Substitutions in a nanobody designed against a bacterial response regulator

The target was a bacterial two-component system response regulator: MSAKEKTILIVDDELEVSELFSEMLTLVGFQVRSSHHYQHAIESINTSPPDGIVLDVMMPETSGLEVLNFVRKHPIYRDIPVVIVSSKGFPVDIDNGVKAGANIYLTKPVSFPDLTRAVQNALQASR

The starting nanobody, numbered sequentially rather than by an antibody scheme: DVQLVESGGGLVQPGGSLRLSCAASESILGIHAIAWYRQGPGEQRELVAVIFSAGLTEYADSVKGRFTISRDNAKNMVYLLMSNLRPEDTAVYYCNRNPNAPWGQGTQVTVSS

Modelled complex:
């Protein structure tokens, strides 16, 4: 069965990181959009809900967990898979991300196969 | 949009080397990741090497240590140097920046004893 390309929204305030993740995901067949701060991410989701989100919780103006909270509390978007990618890797940080509703938590630095596998796995587990 | 044309394939003995070329119709460096993929007889197309726009490279485990991807900004070229070739490397090789974009004709690499 032919399937439509899946769209991934990357939410990360670091342009170089966002570009690298976008290239990685494009090479395995995703369409990719980027947002660099909270308000743009919310507007992007509302305009066209992605099939999955890659989210950096370390953003300077607001926690990336605010984007996750928005998604999980929304009656339509609540099941969108979310992969957190963060430089914070202590067990409490990982636990907080998962308790907030993240499907997968990756600690930076993230390799090409680790990022792409995590996104693919998150999309497959989401039913 | 950027057109990518593969060349440099051929017949080679096991243990041999080949260099594949991926010619771009316009500048690709600093803009797009370019990857080499291959499709063997009866197999699905698989990614074997990538060079990201910032210069980072990654390889499939099956070719790591034997293949080297590189680029030449002045010539708008991406290369795949394949060393210590094995029969299982026999495939049509393709370069692309987006696997959902149209594929080129590819270049055949055949490794036979």
């Amino acid at each position: 069965m032919s399937a439509k390309e899946k769209t991934i929204l990357i939410v990360d305030d670091e342009l170089e990181v966002s570009e690298l993740f976008s290239e990685m995901l494009t090479l395995v067949g995703f369409q990719v959009r980027s947002s660099h701060h909270y308000q743009h991410a919310i507007e992007s989701i509302n305009t066209s809900p992605p099939d999955g989100i890659v989210l950096d919780v370390m953003m300077p103006e607001t926690s990336g967990l605010e984007v996750l909270n928005f998604v999980r509390k929304h009656p339509i978007y609540r099941d969108i898979p979310v992969v957190i990618v963060s430089s914070k890797g202590f067990p409490v940080d990982i636990d907080n991300g998962v308790k907030a509703g993240a499907n997968i938590y990756l600690t930076k630095p993230v390799s090409f196969p680790d990022l792409t596998r995590a996104v693919q796995n998150a999309l497959q587990a989401s039913r | 949009d950027v057109q990518l044309v593969e060349s440099g394939g051929g017949l080679v003995q096991p243990g041999g080397s080949l260099r594949l070329s991926c010619a771009a119709s316009e500048s690709i460096l600093g803009i797009h990741a370019i990857a080499w993929y291959r499709q063997g007889p009866g197999e699905q197309r698989e990614l074997v090497a990538v060079i990201f726009s910032a210069g980072l490279t990654e390889y499939a485990d099956s070719v790591k240590g034997r293949f080297t991807i590189s680029r030449d900004n002045a010539k708008n070229m991406v290369y795949l140097l394949m060393s210590n070739l094995r029969p299982e490397d026999t495939a049509v090789y393709y370069c692309n920046r987006n696997p959902n974009a149209p594929w080129g004709q590819g270049t055949q690499v055949t490794v036979s004893s």

All structures and binding effects described here were predicted by computation, and none was measured in an experiment.

Round 1. A35M + S53R altered two nanobody residues. Framework Ala35 rested against target Leu27, while Ser53 in CDR2 hydrogen-bonded to target Glu23 through both its side chain and its backbone. The pair was predicted to be strongly unfavorable for binding. The variant could not be placed reliably on the target, so its contacts were unknown. Both substitutions put a long side chain where a small one had fitted, which suggested crowding, although neither could be blamed individually. The starting design remained the current lead.

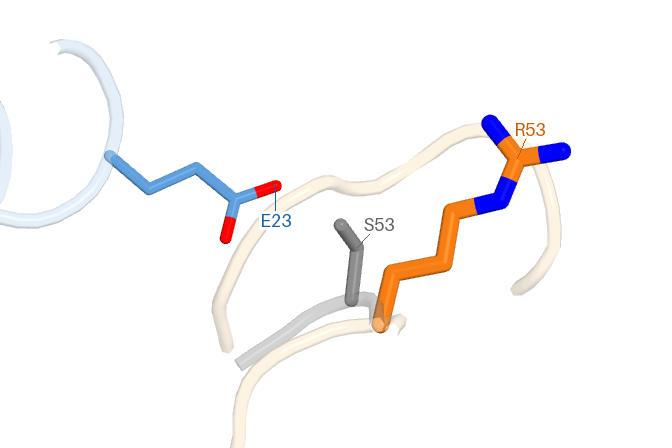
S53R is overlaid on the earlier design's pose near target Glu23, with the old side chain gray, the new one orange and the target residue blue. These views use one predicted model apiece and draw its polar contacts as dashes; the text follows the consensus of the predictions, so the two can differ.

Round 2. A35I replaced the alanine methyl group that touched target Leu27 with a branched hydrocarbon. According to the structural model, this greatly decreased binding to the target, and it was discarded. No dependable arrangement of the complex emerged. Isoleucine is ordinarily a good hydrophobic partner for leucine, so the likely difficulty was a lack of room at this framework position.

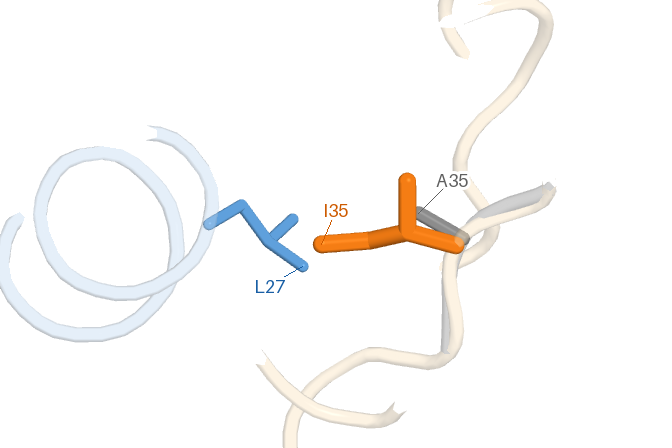
A35I is superimposed on the earlier design's pose beside target Leu27.

Round 3. S53N exchanged the serine bonded to target Glu23 for another polar residue. Predicted affinity went sharply down, and serine was kept. The model found no convincing way to seat the variant. A short hydroxyl is well suited to donating a hydrogen bond to a carboxylate, and the larger amide of asparagine, although also a donor, may have been unable to reproduce that geometry.

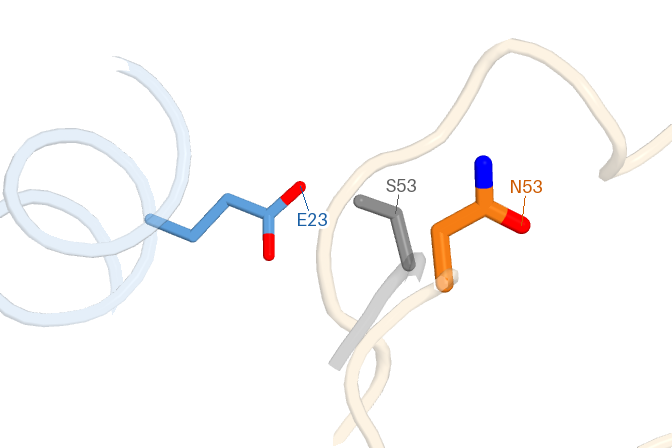
S53N is laid onto the earlier design's pose next to target Glu23.

Round 4. A35K introduced a flexible, positively charged side chain where alanine met target Leu27. The substitution was computed to be highly unfavorable for binding and was not retained. The bound orientation was left uncertain. Burying a charge beside leucine would be costly, but uncharged isoleucine had also fared badly, making size the simpler explanation. Methionine in round 1 fitted the same reading.

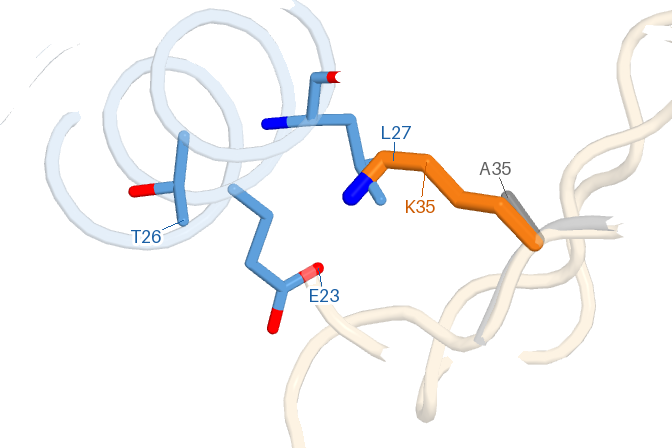
A35K is shown on the earlier design's pose with target Glu23, Thr26 and Leu27.

Round 5. H32Y changed a CDR1 histidine that only grazed target Glu23. In the structural model, the substitution increased binding to the target. Tyrosine touched Glu23 just as lightly, and elsewhere nanobody Phe52 lost its packing against target Leu27. These contacts did not explain the gain, although an effect on the shape of CDR1 was possible. The H32Y variant became the current lead.

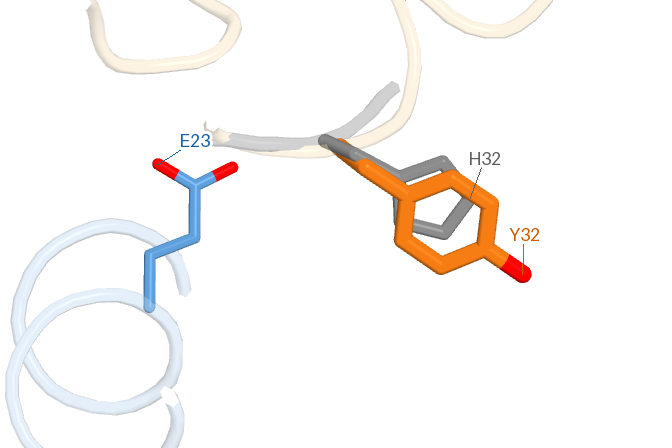
H32Y is shown beside target Glu23.

Round 6. A33L + P99S changed CDR1 Ala33, which lay against target Glu23 and Leu27, and CDR3 Pro99, which also met Leu27. Expected affinity fell far below that of the current lead, and both substitutions were dropped. No trustworthy complex was obtained. Leucine may have crowded the target helix, or serine may have sacrificed the rigidity and nonpolar surface of proline, but the round could not separate these possibilities.

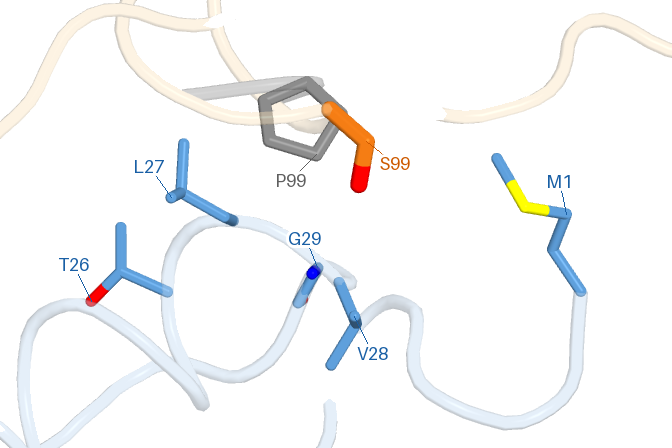
P99S is overlaid on the earlier design's pose near target Thr26, Leu27, Val28 and Gly29.

Round 7. S53R + N98T replaced Ser53, which in the current lead hydrogen-bonded to target Glu19 as well as Glu23, and CDR3 Asn98, which leaned on target Thr26. The combination was predicted to be unfavorable for binding and was set aside. Arg53 lay along both glutamates and formed salt bridges with them, while Thr98 kept the Thr26 contact and added a hydrogen bond to its backbone. Nanobody Phe52 regained contact with target Leu27, and nanobody Ala35 lost it. The new polar interactions may not have repaid the loss of the serine's hydrogen bonds and the cost of stripping water from charged groups, though the effect of N98T was not isolated.

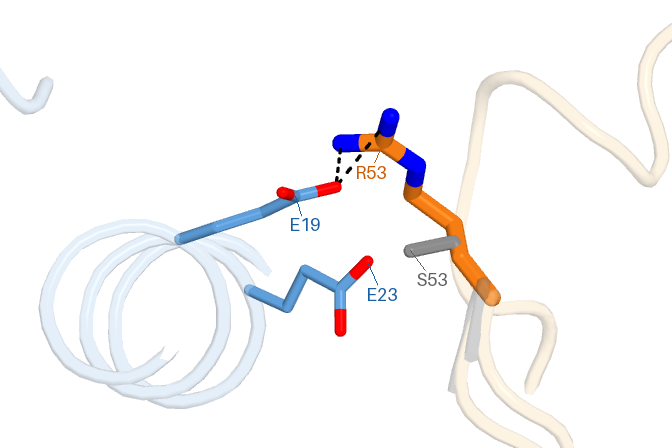
S53R is shown with target Glu19 and Glu23.

Round 8. S53N + R97P altered the serine bonded to target Glu19 and Glu23, along with CDR3 Arg97, which brushed target Thr26 and Leu27. According to the structural model, the pair greatly decreased binding, so the current lead stood. Asn53 kept only the hydrogen bond from its backbone to Glu23. Pro97 remained at the margin, and nanobody Ala33 lost its packing with Leu27. The missing side-chain bonds supported the interpretation of round 3, although proline might also have distorted the base of CDR3.

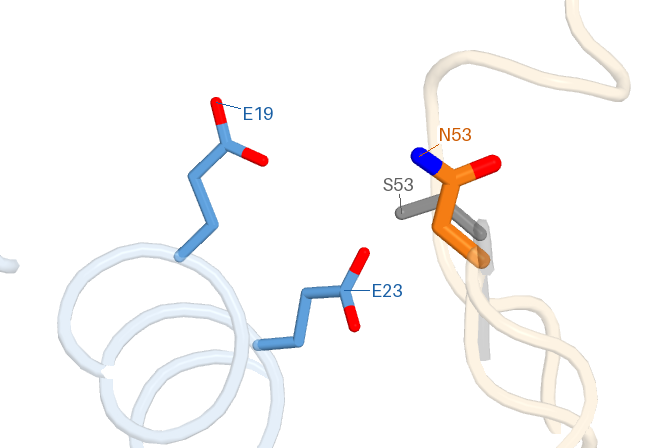
S53N is shown alongside target Glu19 and Glu23.

Round 9. N98G removed the CDR3 side chain that rested on target Thr26. Predicted affinity went up, and N98G joined H32Y in the current lead. Gly98 made only glancing contact with target Thr26 and Leu27. Nanobody Phe52 again packed against Leu27, while Ala35 ceased to do so. That exchange had also occurred in round 7, so it was not a sufficient explanation. Glycine may have relieved crowding or allowed CDR3 a more comfortable backbone conformation.

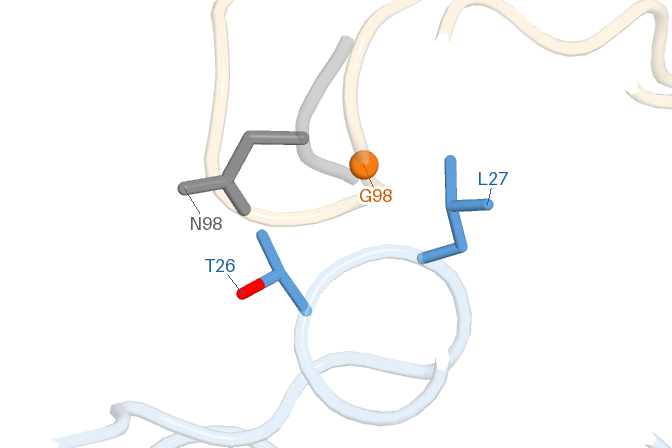
N98G is shown near target Thr26 and Leu27.

Round 10. S53L placed a hydrophobic residue where serine held target Glu23 through side-chain and backbone hydrogen bonds. The substitution was modelled as unfavorable for binding and was not carried forward. Leu53 preserved the backbone bond and lay against Glu23, but its side chain had no donor to offer the carboxylate. Together with the asparagine and arginine variants, this suggested that the site needed both the small size and the hydroxyl of serine.

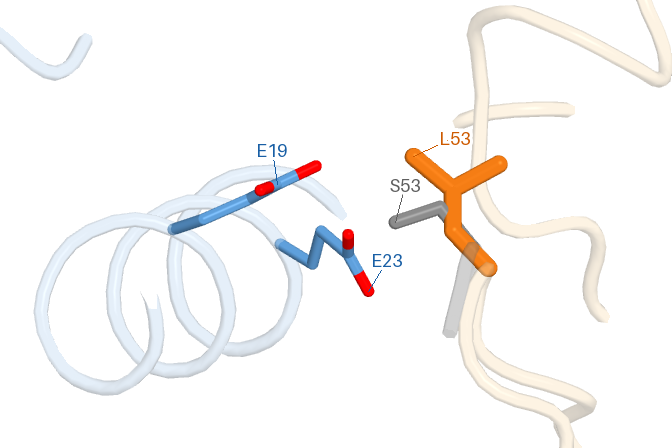
S53L is shown with target Glu19 and Glu23.

Round 11. I31R + E58D changed CDR1 Ile31, which was in faint contact with target Glu23, and CDR2 Glu58, which lay against target Phe112. The structural model indicated increased binding to the target, and both substitutions entered the current lead. Arg31 still only skimmed Glu23, and Asp58 maintained the Phe112 contact, so the contacts offered no clear cause. A positive charge near the acidic part of the helix might have helped, as might a shorter side chain beside the aromatic ring, but neither substitution was tested alone.

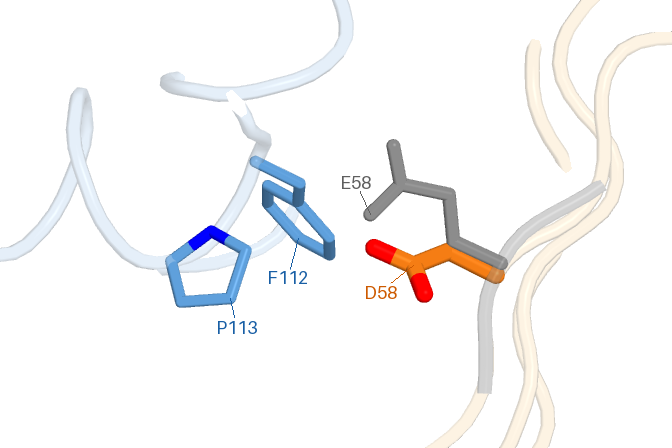
E58D is shown beside target Phe112 and Pro113.

Round 12. A33G deleted the CDR1 methyl group that sat against target Glu23 and Leu27. Computed affinity stayed essentially flat, and the current lead kept alanine. Gly33 scarcely reached either residue, while framework Leu47 of the nanobody gained packing with Leu27. That new contact may have compensated for the lost ones.

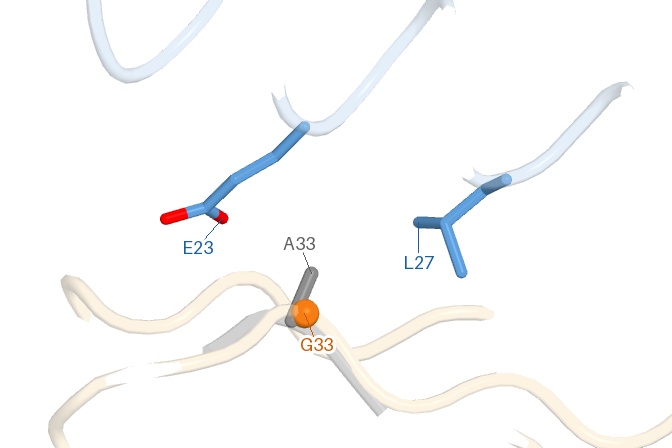
A33G is shown with target Glu23 and Leu27.

Round 13. Y32W enlarged the aromatic CDR1 residue that lightly touched target Glu23. The substitution was predicted to be roughly neutral for binding, and tyrosine was retained. Trp32 made no persistent contact with the target. This suggested that the earlier benefit of replacing histidine had depended little on touching Glu23 directly.

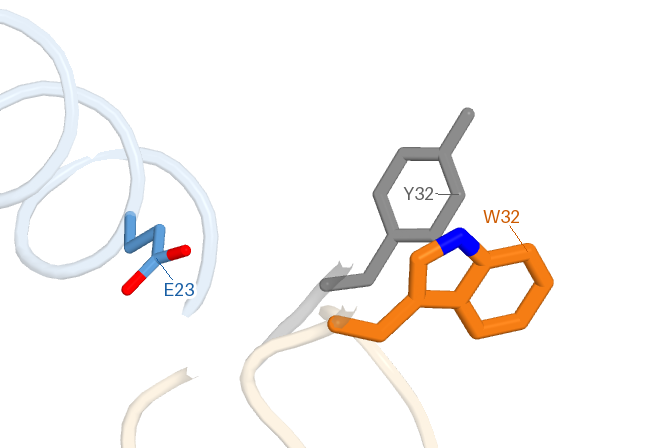
Y32W is shown near target Glu23.

Round 14. V50F + G98I added bulk at CDR2 Val50, which contacted both target Leu27 and Phe112, and at Gly98, which grazed target Thr26 and Leu27. According to the structural model, binding decreased greatly, and the pair was rejected. The variant had no well-defined position on the target. Phenylalanine may have overfilled the space beside Leu27 and Phe112, and isoleucine may have removed the freedom that glycine gave CDR3. Either or both could have been responsible.

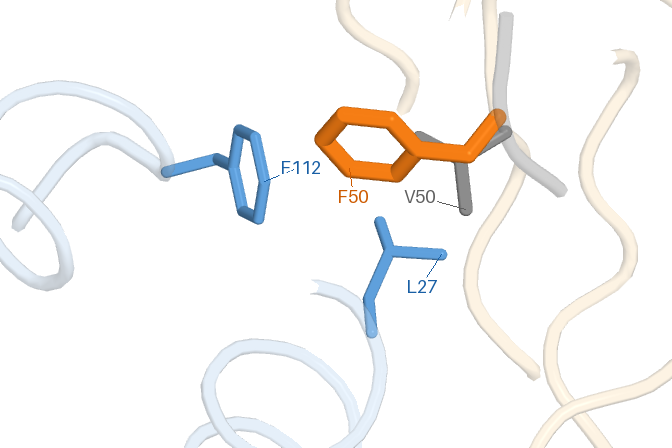
V50F is superimposed on the earlier design's pose with target Leu27 and Phe112.

Round 15. R97I put a branched hydrophobic residue in place of the CDR3 arginine at the fringe of target Thr26 and Leu27. Predicted affinity went down, so arginine stayed. Ile97 had the same marginal contacts, which left the decline unexplained. Arginine may have supported the loop's conformation or complemented the target's acidic residues from a distance, and either role would also have been lost with proline in round 8.

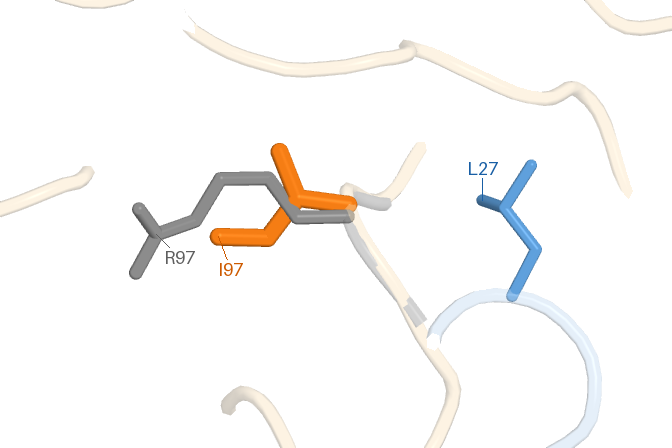
R97I is shown beside target Leu27.

Round 16. G30R replaced a CDR1 glycine that had no lasting contact with the target. The substitution was predicted to be unfavorable for binding, and the current lead was unchanged. Arg30 did not engage the target either, so the cause was probably indirect, perhaps a loop conformation that suited glycine. Adding positive charge to CDR1 was evidently not helpful at every position.

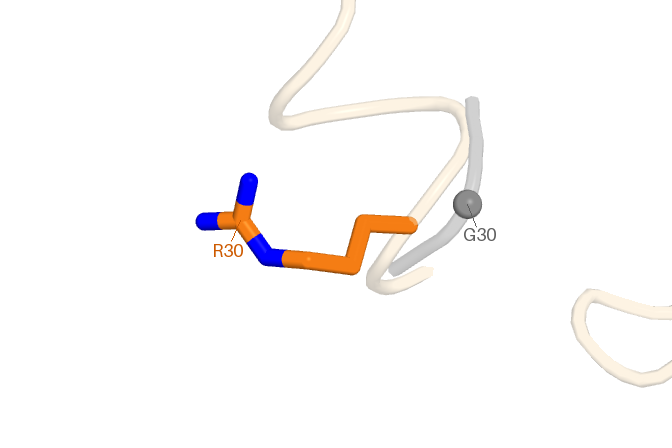
G30R is shown with no target residue close enough to be drawn.

The best design overall carried I31R + H32Y + E58D + N98G. It was predicted to bind far better than the starting nanobody, and its interface was modelled with confidence.

Its sequence was: DVQLVESGGGLVQPGGSLRLSCAASESILGRYAIAWYRQGPGEQRELVAVIFSAGLTDYADSVKGRFTISRDNAKNMVYLLMSNLRPEDTAVYYCNRGPNAPWGQGTQVTVSS

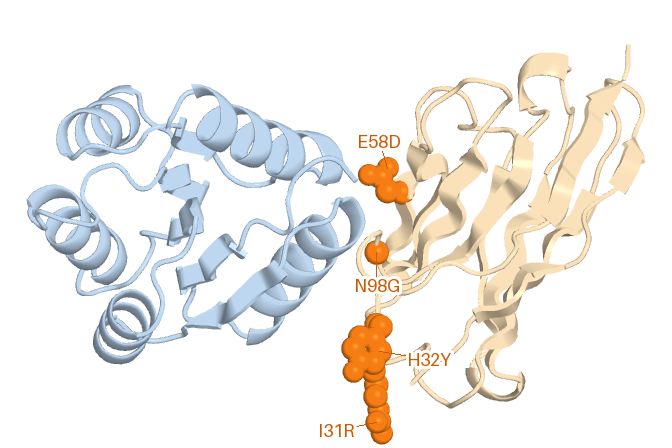
The final complex is shown with the target pale blue, the nanobody pale orange and the side chains that differ from the start as orange spheres.

The predictions favored a binder that fitted closely around target Leu27 and Phe112. On the nanobody, aromatic Phe52 spanned target Leu20, Glu23, Met24, Leu27 and Phe112, while compact, hydrophobic Val50 met both Leu27 and Phe112. Nanobody Leu47 and Asp58 also bordered Phe112. Nanobody Ala33 lay against Glu23 and Leu27, and Pro99 covered target Leu27, Val28 and Gly29. Three polar nanobody residues secured this patch with hydrogen bonds: Ser53 to target Glu23, Tyr37 to the backbone of Leu27, and Asn100 to the backbone of Gly29.

Small side chains were preferred at several nanobody positions, namely serine at 53, alanine at 35, alanine or glycine at 33, and glycine at 98. At the periphery, the predictions favored tyrosine or tryptophan at 32, Arg31 and Asp58 taken together, and retention of Gly30 and Arg97. They argued against enlarging position 35 or replacing Ser53 and, on the weaker evidence of paired substitutions, against adding bulk at 33, 50 or 98 or giving up Pro99. The predicted gains came from adjusting the edges of the interface while leaving its central hydrophobic residues and the serine anchor in place.